The target is a nucleotidyltransferase family protein from Sulfurimonas sp.

Target sequence: MKNRKYGSTKNLSLAELKNKIDSLSYIKTAFLFGSRASGETHAKSDYDFAFEMEKLPEEHWGMQAKAWMDVCDVLGVKEYDVDIIDLSSADSYLKRAIAQNYILLKGDKSDISQLLG

Starting minibinder sequence: SVSYQTVREPLLEMKDEFDRDELPDLPDDTIADRVVEEFKRKAKENGETVTDEMIRAFREYVKEMIKVLKKRHAQ

The two are predicted to dock like this:
């Protein structure tokens, strides 16, 4: 049985998610989308995030891989599926899909149309 | 640099194996060695260079995840 529900991570309120993501200063804008934003969950994907990130010098990791590891650490969800979309490389189809149903976790509402348009 | 899926996929495969009850009785180092070898294999397939420092950091991350997965599995 491989179902993971939002309720199995119920100790992460929306306020906790916002606080933890805010602690990662290189993340400028963060959206939660997918099943957790719509209230529908399924077995393989507990957290779908889309980020606008500051580009840091990397000697070891790409920014998407770094964000994935850091998010799993700060949220304490290493045992769950987490997926990270880098908005700087996302195509317009993916951005439009995110725009259909999301929760803004970090960033300015005035930037949303530019980031997802 | 190392692509997102090169890091994530070996870890997701390990989690699936835990969910299938295939790994919990193996020593942590045995599990970690298998996951590190999969990471290296993925990097090679993708034409990505990994350093010894990256391998050590990845292995530490894997061992912490193994602890979490074993604790959850025992509940």
């Amino acid at each position: 049985m491989k179902n993971r529900k939002y309720g199995s991570t119920k100790n992460l309120s929306l306020a906790e998610l916002k606080n933890k993501i805010d602690s990662l200063s290189y993340i400028k804008t963060a959206f939660l989308f997918g099943s957790r934003a719509s209230g529908e969950t399924h077995a393989k994907s507990d957290y779908d995030f889309a980020f606008e990130m500051e580009k840091l010098p990397e000697e070891h990791w790409g920014m998407q891989a770094k964000a994935w590891m850091d998010v799993c650490d700060v949220l304490g969800v290493k045992e769950y599926d987490v997926d990270i979309i880098d908005l700087s490389s996302a195509d317009s189809y993916l951005k439009r899909a995110i725009a259909q149903n999301y929760i803004l976790l970090k960033g300015d509402k005035s930037d949303i149309s530019q980031l997802l348009g | 640099s190392v692509s997102y899926q090169t890091v994530r996929e070996p870890l997701l495969e390990m989690k699936d194996e835990f969910d299938r009850d295939e790994l919990p009785d193996l020593p942590d180092d045995t599990i970690a060695d298998r996951v590190v070898e999969e990471f290296k294999r993925k990097a090679k397939e993708n034409g990505e260079t990994v350093t010894d420092e990256m391998i050590r950091a990845f292995r530490e991350y894997v061992k912490e995840m193994i602890k979490v997965l074993k604790k959850r599995h025992a509940q």

All structures and binding outcomes here are computed estimates, and none has been tested in the lab.

Consider phenylalanine in place of the binder's Tyr4, which hydrogen-bonds to the target's Asp83 and Ile84 backbone, and isoleucine in place of Lys15, which hydrogen-bonds to the target's Tyr80 backbone. Do they raise, lower or preserve binding?

They lower predicted binding. The pose shifts and Ile15 rests against target Glu79 and Tyr80. Phe4 still meets target Gln64 and Trp68, but has no hydroxyl for hydrogen bonding, a plausible cost that this pair cannot isolate.

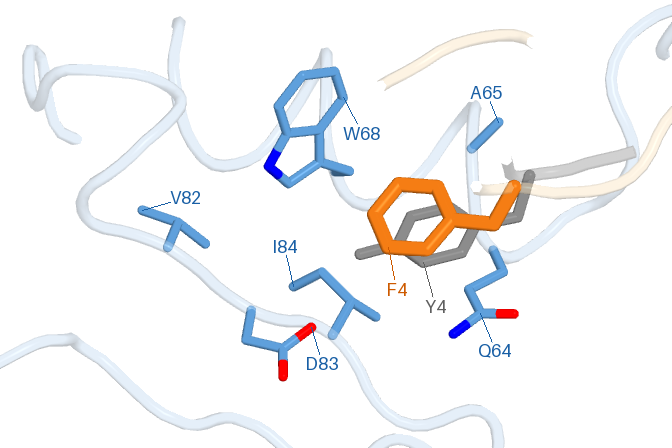
Phenylalanine (orange) in place of Tyr4 (gray), with target residues including Trp68, Asp83 and Ile84 in blue. Here and below, any dashes link polar atoms that lie close in one sampled model; a bond that most other predictions lack is treated as absent in the text.

Is the target held more firmly with valine in place of Lys15 and arginine in place of Met65, which lies against target Lys78?

Yes, more firmly, by prediction, and both edits carry forward. In a shifted pose, Val15 touches target Glu79 and Tyr80, while Arg65 forms salt bridges with target Asp73 and Glu79. Adding positive charge beside these acids probably helps, though either edit could contribute.

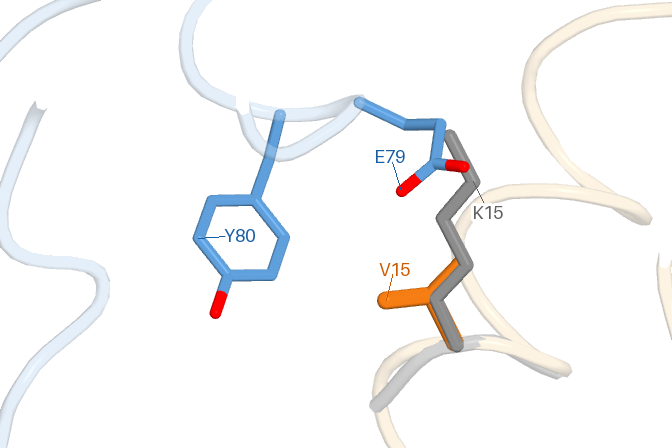
Valine in place of Lys15 near target Glu79 and Tyr80, with the old binder laid onto the new pose.

Which way does affinity move with alanine in place of Leu11, which touches target Trp68 and Met69, and methionine in place of Arg72, which touches target Lys78 and pairs with Glu79?

Predicted affinity falls sharply, and no reliable pose emerges. Shrinking a hydrophobic side chain and removing a charge could both hurt, but there are no new contacts to check.

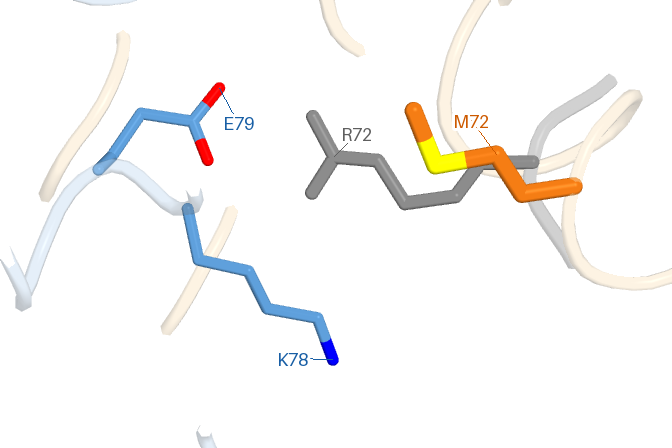
Methionine in place of Arg72, laid onto the earlier pose near target Lys78 and Glu79.

Should we keep isoleucine in place of Ala57, which sits against target His60 and Trp61, together with leucine in place of Tyr61, which meets target Met69?

No, the pair is predicted to undermine binding badly. The binder cannot be placed with confidence. Branched isoleucine may crowd a spot where alanine fits, but that is a guess.

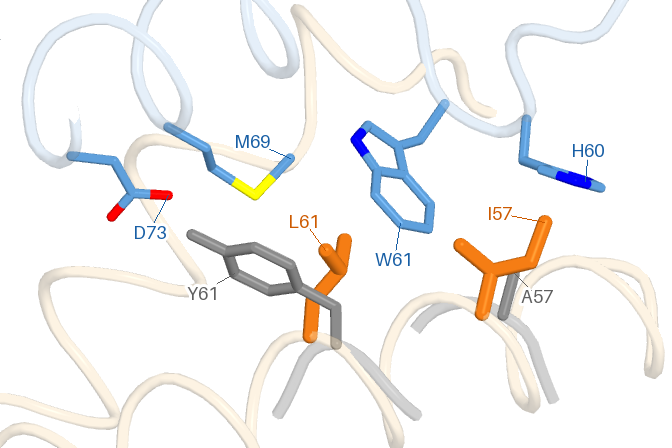
Isoleucine in place of Ala57 and leucine in place of Tyr61, laid onto the earlier pose near target His60, Trp61 and Met69.

Take leucine in place of Tyr4, the partner of target Trp68, Asp83 and Ile84, and tyrosine in place of Asp16, which has no lasting target contact. Does binding rise, fall or hold?

It is expected to fall. Tyr16 reaches target Tyr80, but Leu4 loses the hydrogen bonds and the Trp68 contact. Tyrosine's ring and hydroxyl may both be useful at position 4.

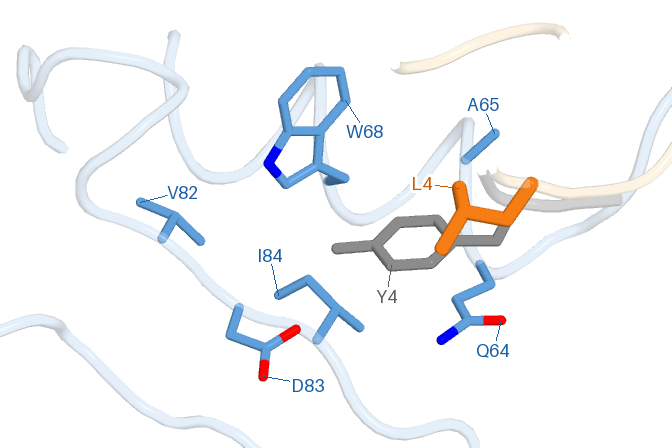
Leucine in place of Tyr4, with target Gln64, Ala65, Trp68 and Asp83.

The binder's Asp19 forms a salt bridge with target Lys78 and a hydrogen bond with Tyr80. Does glutamate in its place give a firmer hold?

Yes, the modeled hold is firmer, and the edit joins the best design so far. Glu19 keeps the salt bridge and trades the hydrogen bond for contact with target Tyr6. Its extra methylene may let the same charge reach its partner more comfortably.

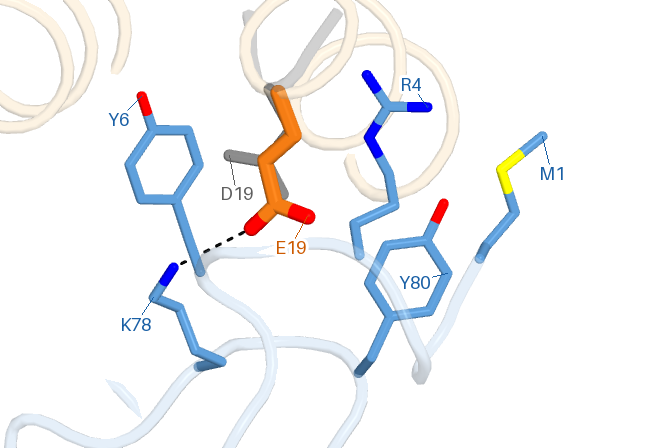
Glutamate in place of Asp19, with target Tyr6, Lys78 and Tyr80.

Where does affinity go with aspartate in place of Arg20, which lacks a regular target partner, and tyrosine in place of Arg65, which bridges target Asp73 and Glu79?

Steeply downward, in the prediction. Tyr65 hydrogen-bonds to target Glu79 but cannot form salt bridges, and the binder's Glu19 loses its pairing with target Lys78. Lost charge pairing is a likely cause.

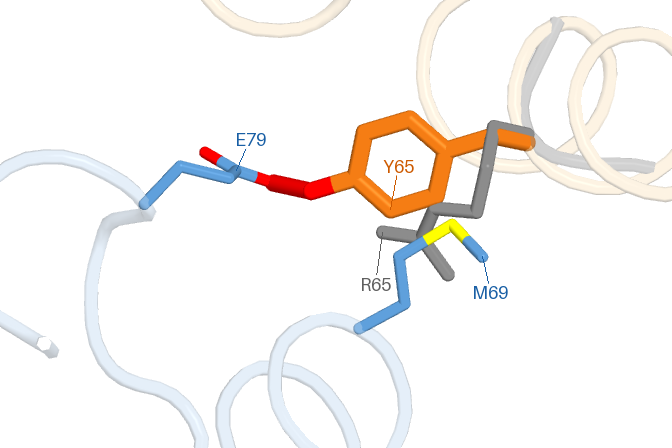
Tyrosine in place of Arg65 near target Met69 and Glu79, with the old binder laid onto the new pose.

Should tyrosine in place of Glu19 and glutamine in place of Arg65 go forward? The old residues pair with target Lys78 and with target Asp73 and Glu79, respectively.

No, computed binding is far weaker. Tyr19 hydrogen-bonds to target Glu79, and Gln65 to target Lys78. These neutral side chains appear to be poor substitutes for charged ones.

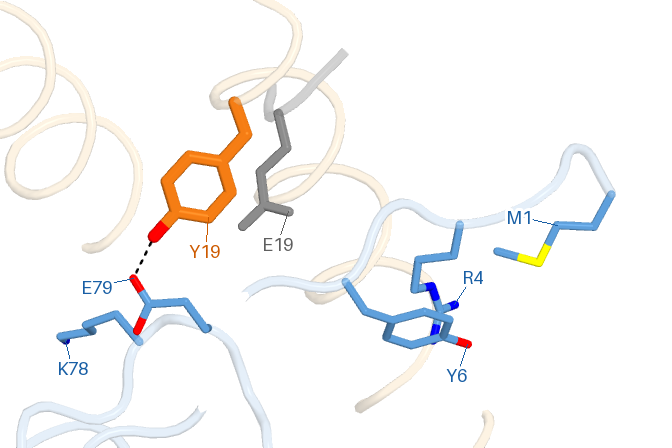
Tyrosine in place of Glu19, with target Tyr6, Lys78 and Glu79.

Consider tryptophan in place of Ser1, which grazes target Trp61 and Gly62, and threonine in place of Val7, which contacts target Trp61 and Ala65. Is binding raised, lowered or preserved?

Predicted binding is greatly lowered. Trp1 finds no stable partner, and Thr7 keeps valine's contacts, but the binder's Val2 and Ala57 lose touch with target Trp61. Either terminal bulk or a hydroxyl on a nonpolar surface might unsettle this patch.

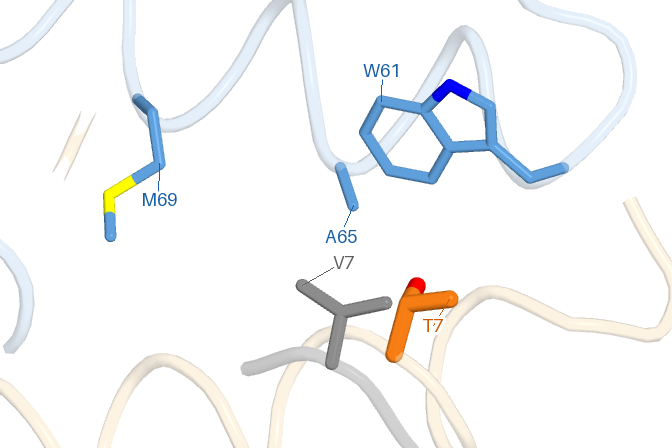
Threonine in place of Val7, with target Trp61, Ala65 and Met69.

Does the grip tighten with aspartate in place of Glu19, which meets target Tyr6 and Lys78, and glutamate in place of Lys71, which makes no consistent target contact?

No, it is predicted to loosen. Asp19 keeps the salt bridge and regains target Tyr80 but loses Tyr6. That fits the earlier preference for glutamate, although Glu71, still off the interface, may contribute.

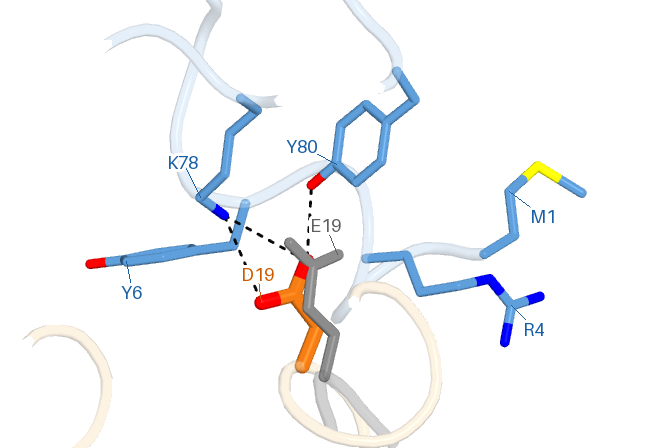
Aspartate in place of Glu19, with target Tyr6, Lys78 and Tyr80.

In which direction does affinity shift with histidine in place of Arg72, which lies along target Lys78 and forms a salt bridge with Glu79?

Downward, by prediction. His72 keeps no lasting hold on the target, and the binder's Arg65 loses its bridge to target Asp73. Shorter and mostly neutral, histidine probably lacks the reach and charge this spot favors.

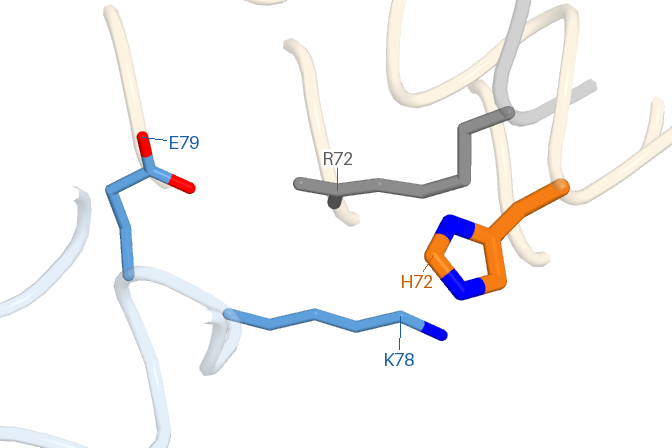
Histidine in place of Arg72, with target Lys78 and Glu79.

Should we adopt serine in place of Glu53, which touches target His60, along with leucine in place of Tyr61, which touches target Met69?

Yes, they boost predicted binding, and both enter the best design so far. Ser53 has no regular target contact, while Leu61 settles against target Ala65 and Met69. The binder's Arg8 gains a salt bridge to target Asp83 and Arg65 a hydrogen bond to the target's Met69 backbone, though binder Tyr4 loses its hydrogen bonds.

Leucine may fit this nonpolar surface better, but neither edit is tested alone. The result also casts suspicion on Ile57 in the earlier variant with Leu61.

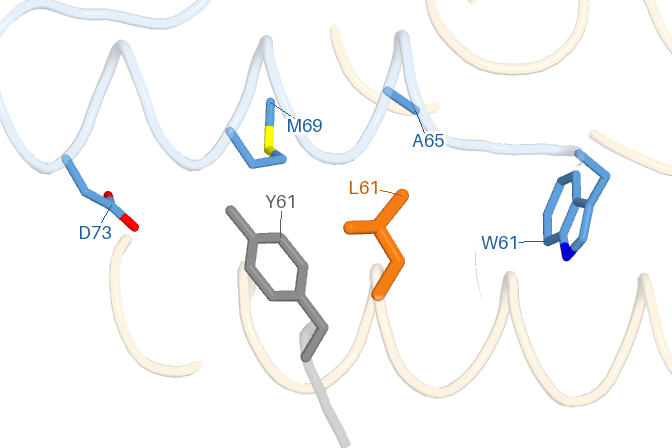
Leucine in place of Tyr61, with target Trp61, Ala65 and Met69.

Take tryptophan in place of Leu12, which contacts target Trp68, Glu79 and Tyr80, and tyrosine in place of Arg65, which engages target Met69, Asp73 and Glu79. Does binding strengthen, weaken or hold?

Modeled binding weakens greatly. Trp12 keeps the aromatic neighbors but loses target Glu79, and Tyr65 offers a hydrogen bond where there were salt bridges. Extra bulk and lost charge may both matter.

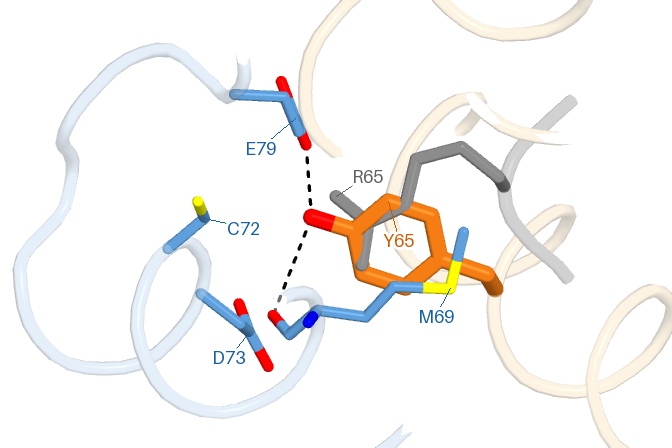
Tyrosine in place of Arg65, with target Met69, Asp73 and Glu79.

Is the target bound more firmly with only tyrosine in place of Arg65, the partner of its Asp73 and Glu79?

No, less firmly, according to the prediction. Tyr65 touches target Met69 and hydrogen-bonds to Glu79, but the salt bridges are gone, which suggests that charge matters here. The drop is milder than in the previous variant, implying that Trp12 adds its own cost.

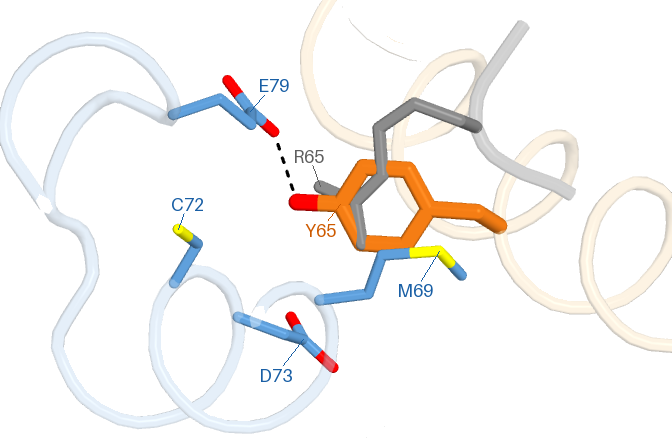
Tyrosine in place of Arg65, with target Met69, Cys72, Asp73 and Glu79.

Which way does affinity go with glutamate in place of Arg20, which has no settled target contact, and isoleucine in place of Phe58, which only brushes target Trp61?

Computed affinity drops a long way, with no dependable pose. The old contacts do not explain this. One possibility is that the edits disturb the binder's own fold.

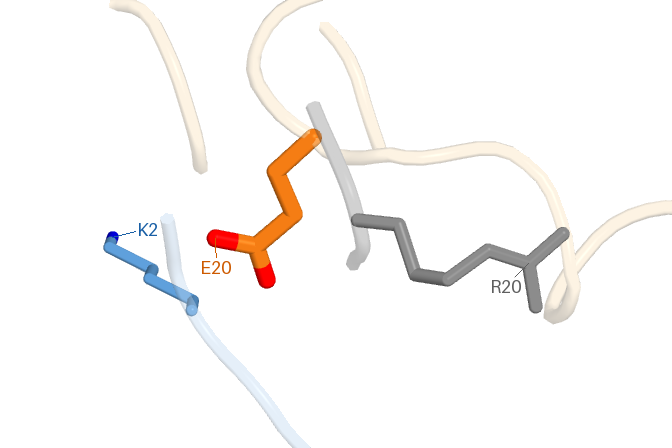
Glutamate in place of Arg20, laid onto the earlier pose near target Lys2.

Should we include alanine in place of Asp16, which just skims target Arg4?

It is optional, since predicted binding is about the same, and the best design so far keeps Asp16. Ala16 makes no persistent target contact, so this peripheral side chain probably contributes little.

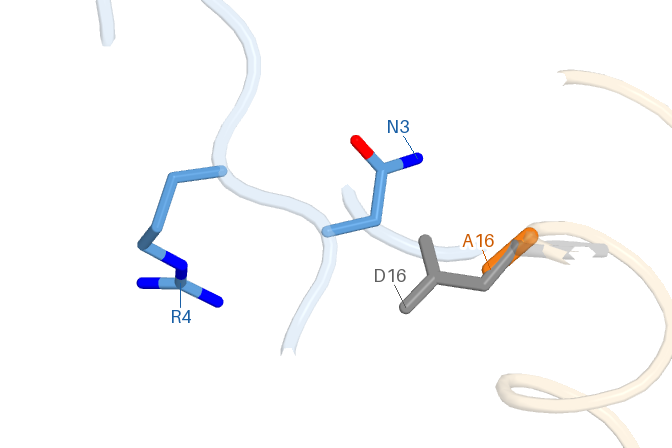
Alanine in place of Asp16, with target Asn3 and Arg4.

Consider phenylalanine in place of Leu12, nestled against target Trp68, Glu79 and Tyr80, and leucine in place of Arg20, which has no firm target partner. Do they raise, lower or preserve binding?

They lower predicted binding sharply, leaving no trustworthy pose. A large ring may fit poorly at position 12. However, every variant that replaces Arg20 also fares badly, so the cause stays open.

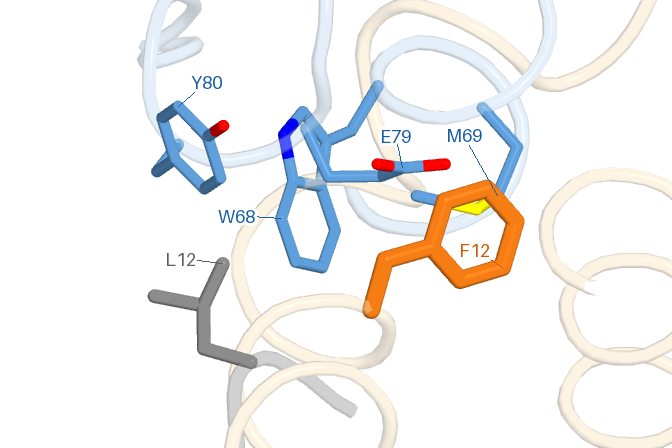
Phenylalanine in place of Leu12, laid onto the earlier pose near target Trp68, Glu79 and Tyr80.

The best design overall carries Val15, Glu19, Ser53, Leu61 and Arg65. Its interface is confidently modeled, and it is predicted to bind far better than the starting design.

Final sequence: SVSYQTVREPLLEMVDEFERDELPDLPDDTIADRVVEEFKRKAKENGETVTDSMIRAFRELVKERIKVLKKRHAQ

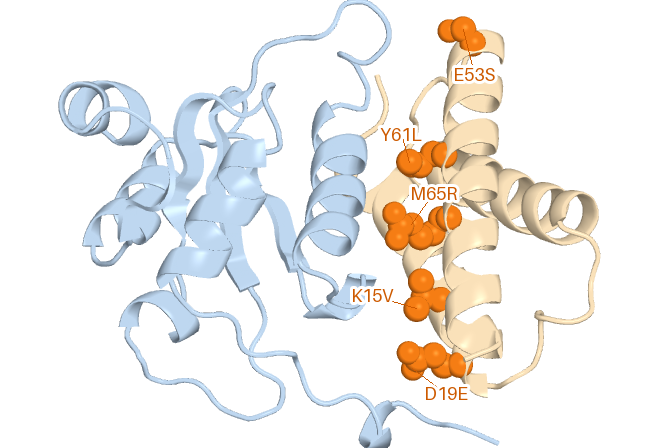
The final complex, with the target in pale blue, the binder in pale orange and side chains that differ from the start as orange spheres.

For this target, the predictions favor a nonpolar face with well-matched charges around it. On the binder's first helix, Tyr4, Leu11 and Leu12 cover target Trp68, Val7 meets target Trp61, and Val15 lies against target Glu79 and Tyr80. On the third helix, small Ala57 sits by target Trp61, and Leu61 covers target Ala65 and Met69.

The favored charges sit on long side chains: Arg65 for target Asp73 and Glu79, Arg72 for target Glu79, and Glu19 for target Lys78, each supported by a single-edit variant. The binder's Arg8 pairs with target Asp83, though it is never varied.

The predictions argue against neutralizing positions 65 and 72 or shortening Glu19. More tentatively, since the evidence comes from paired edits, they discourage large rings at 12, extra bulk at 57, and replacing Tyr4, Val7 or Leu11. Even binder residues with little target contact, such as Ser1, Arg20 and Phe58, may not be free to change.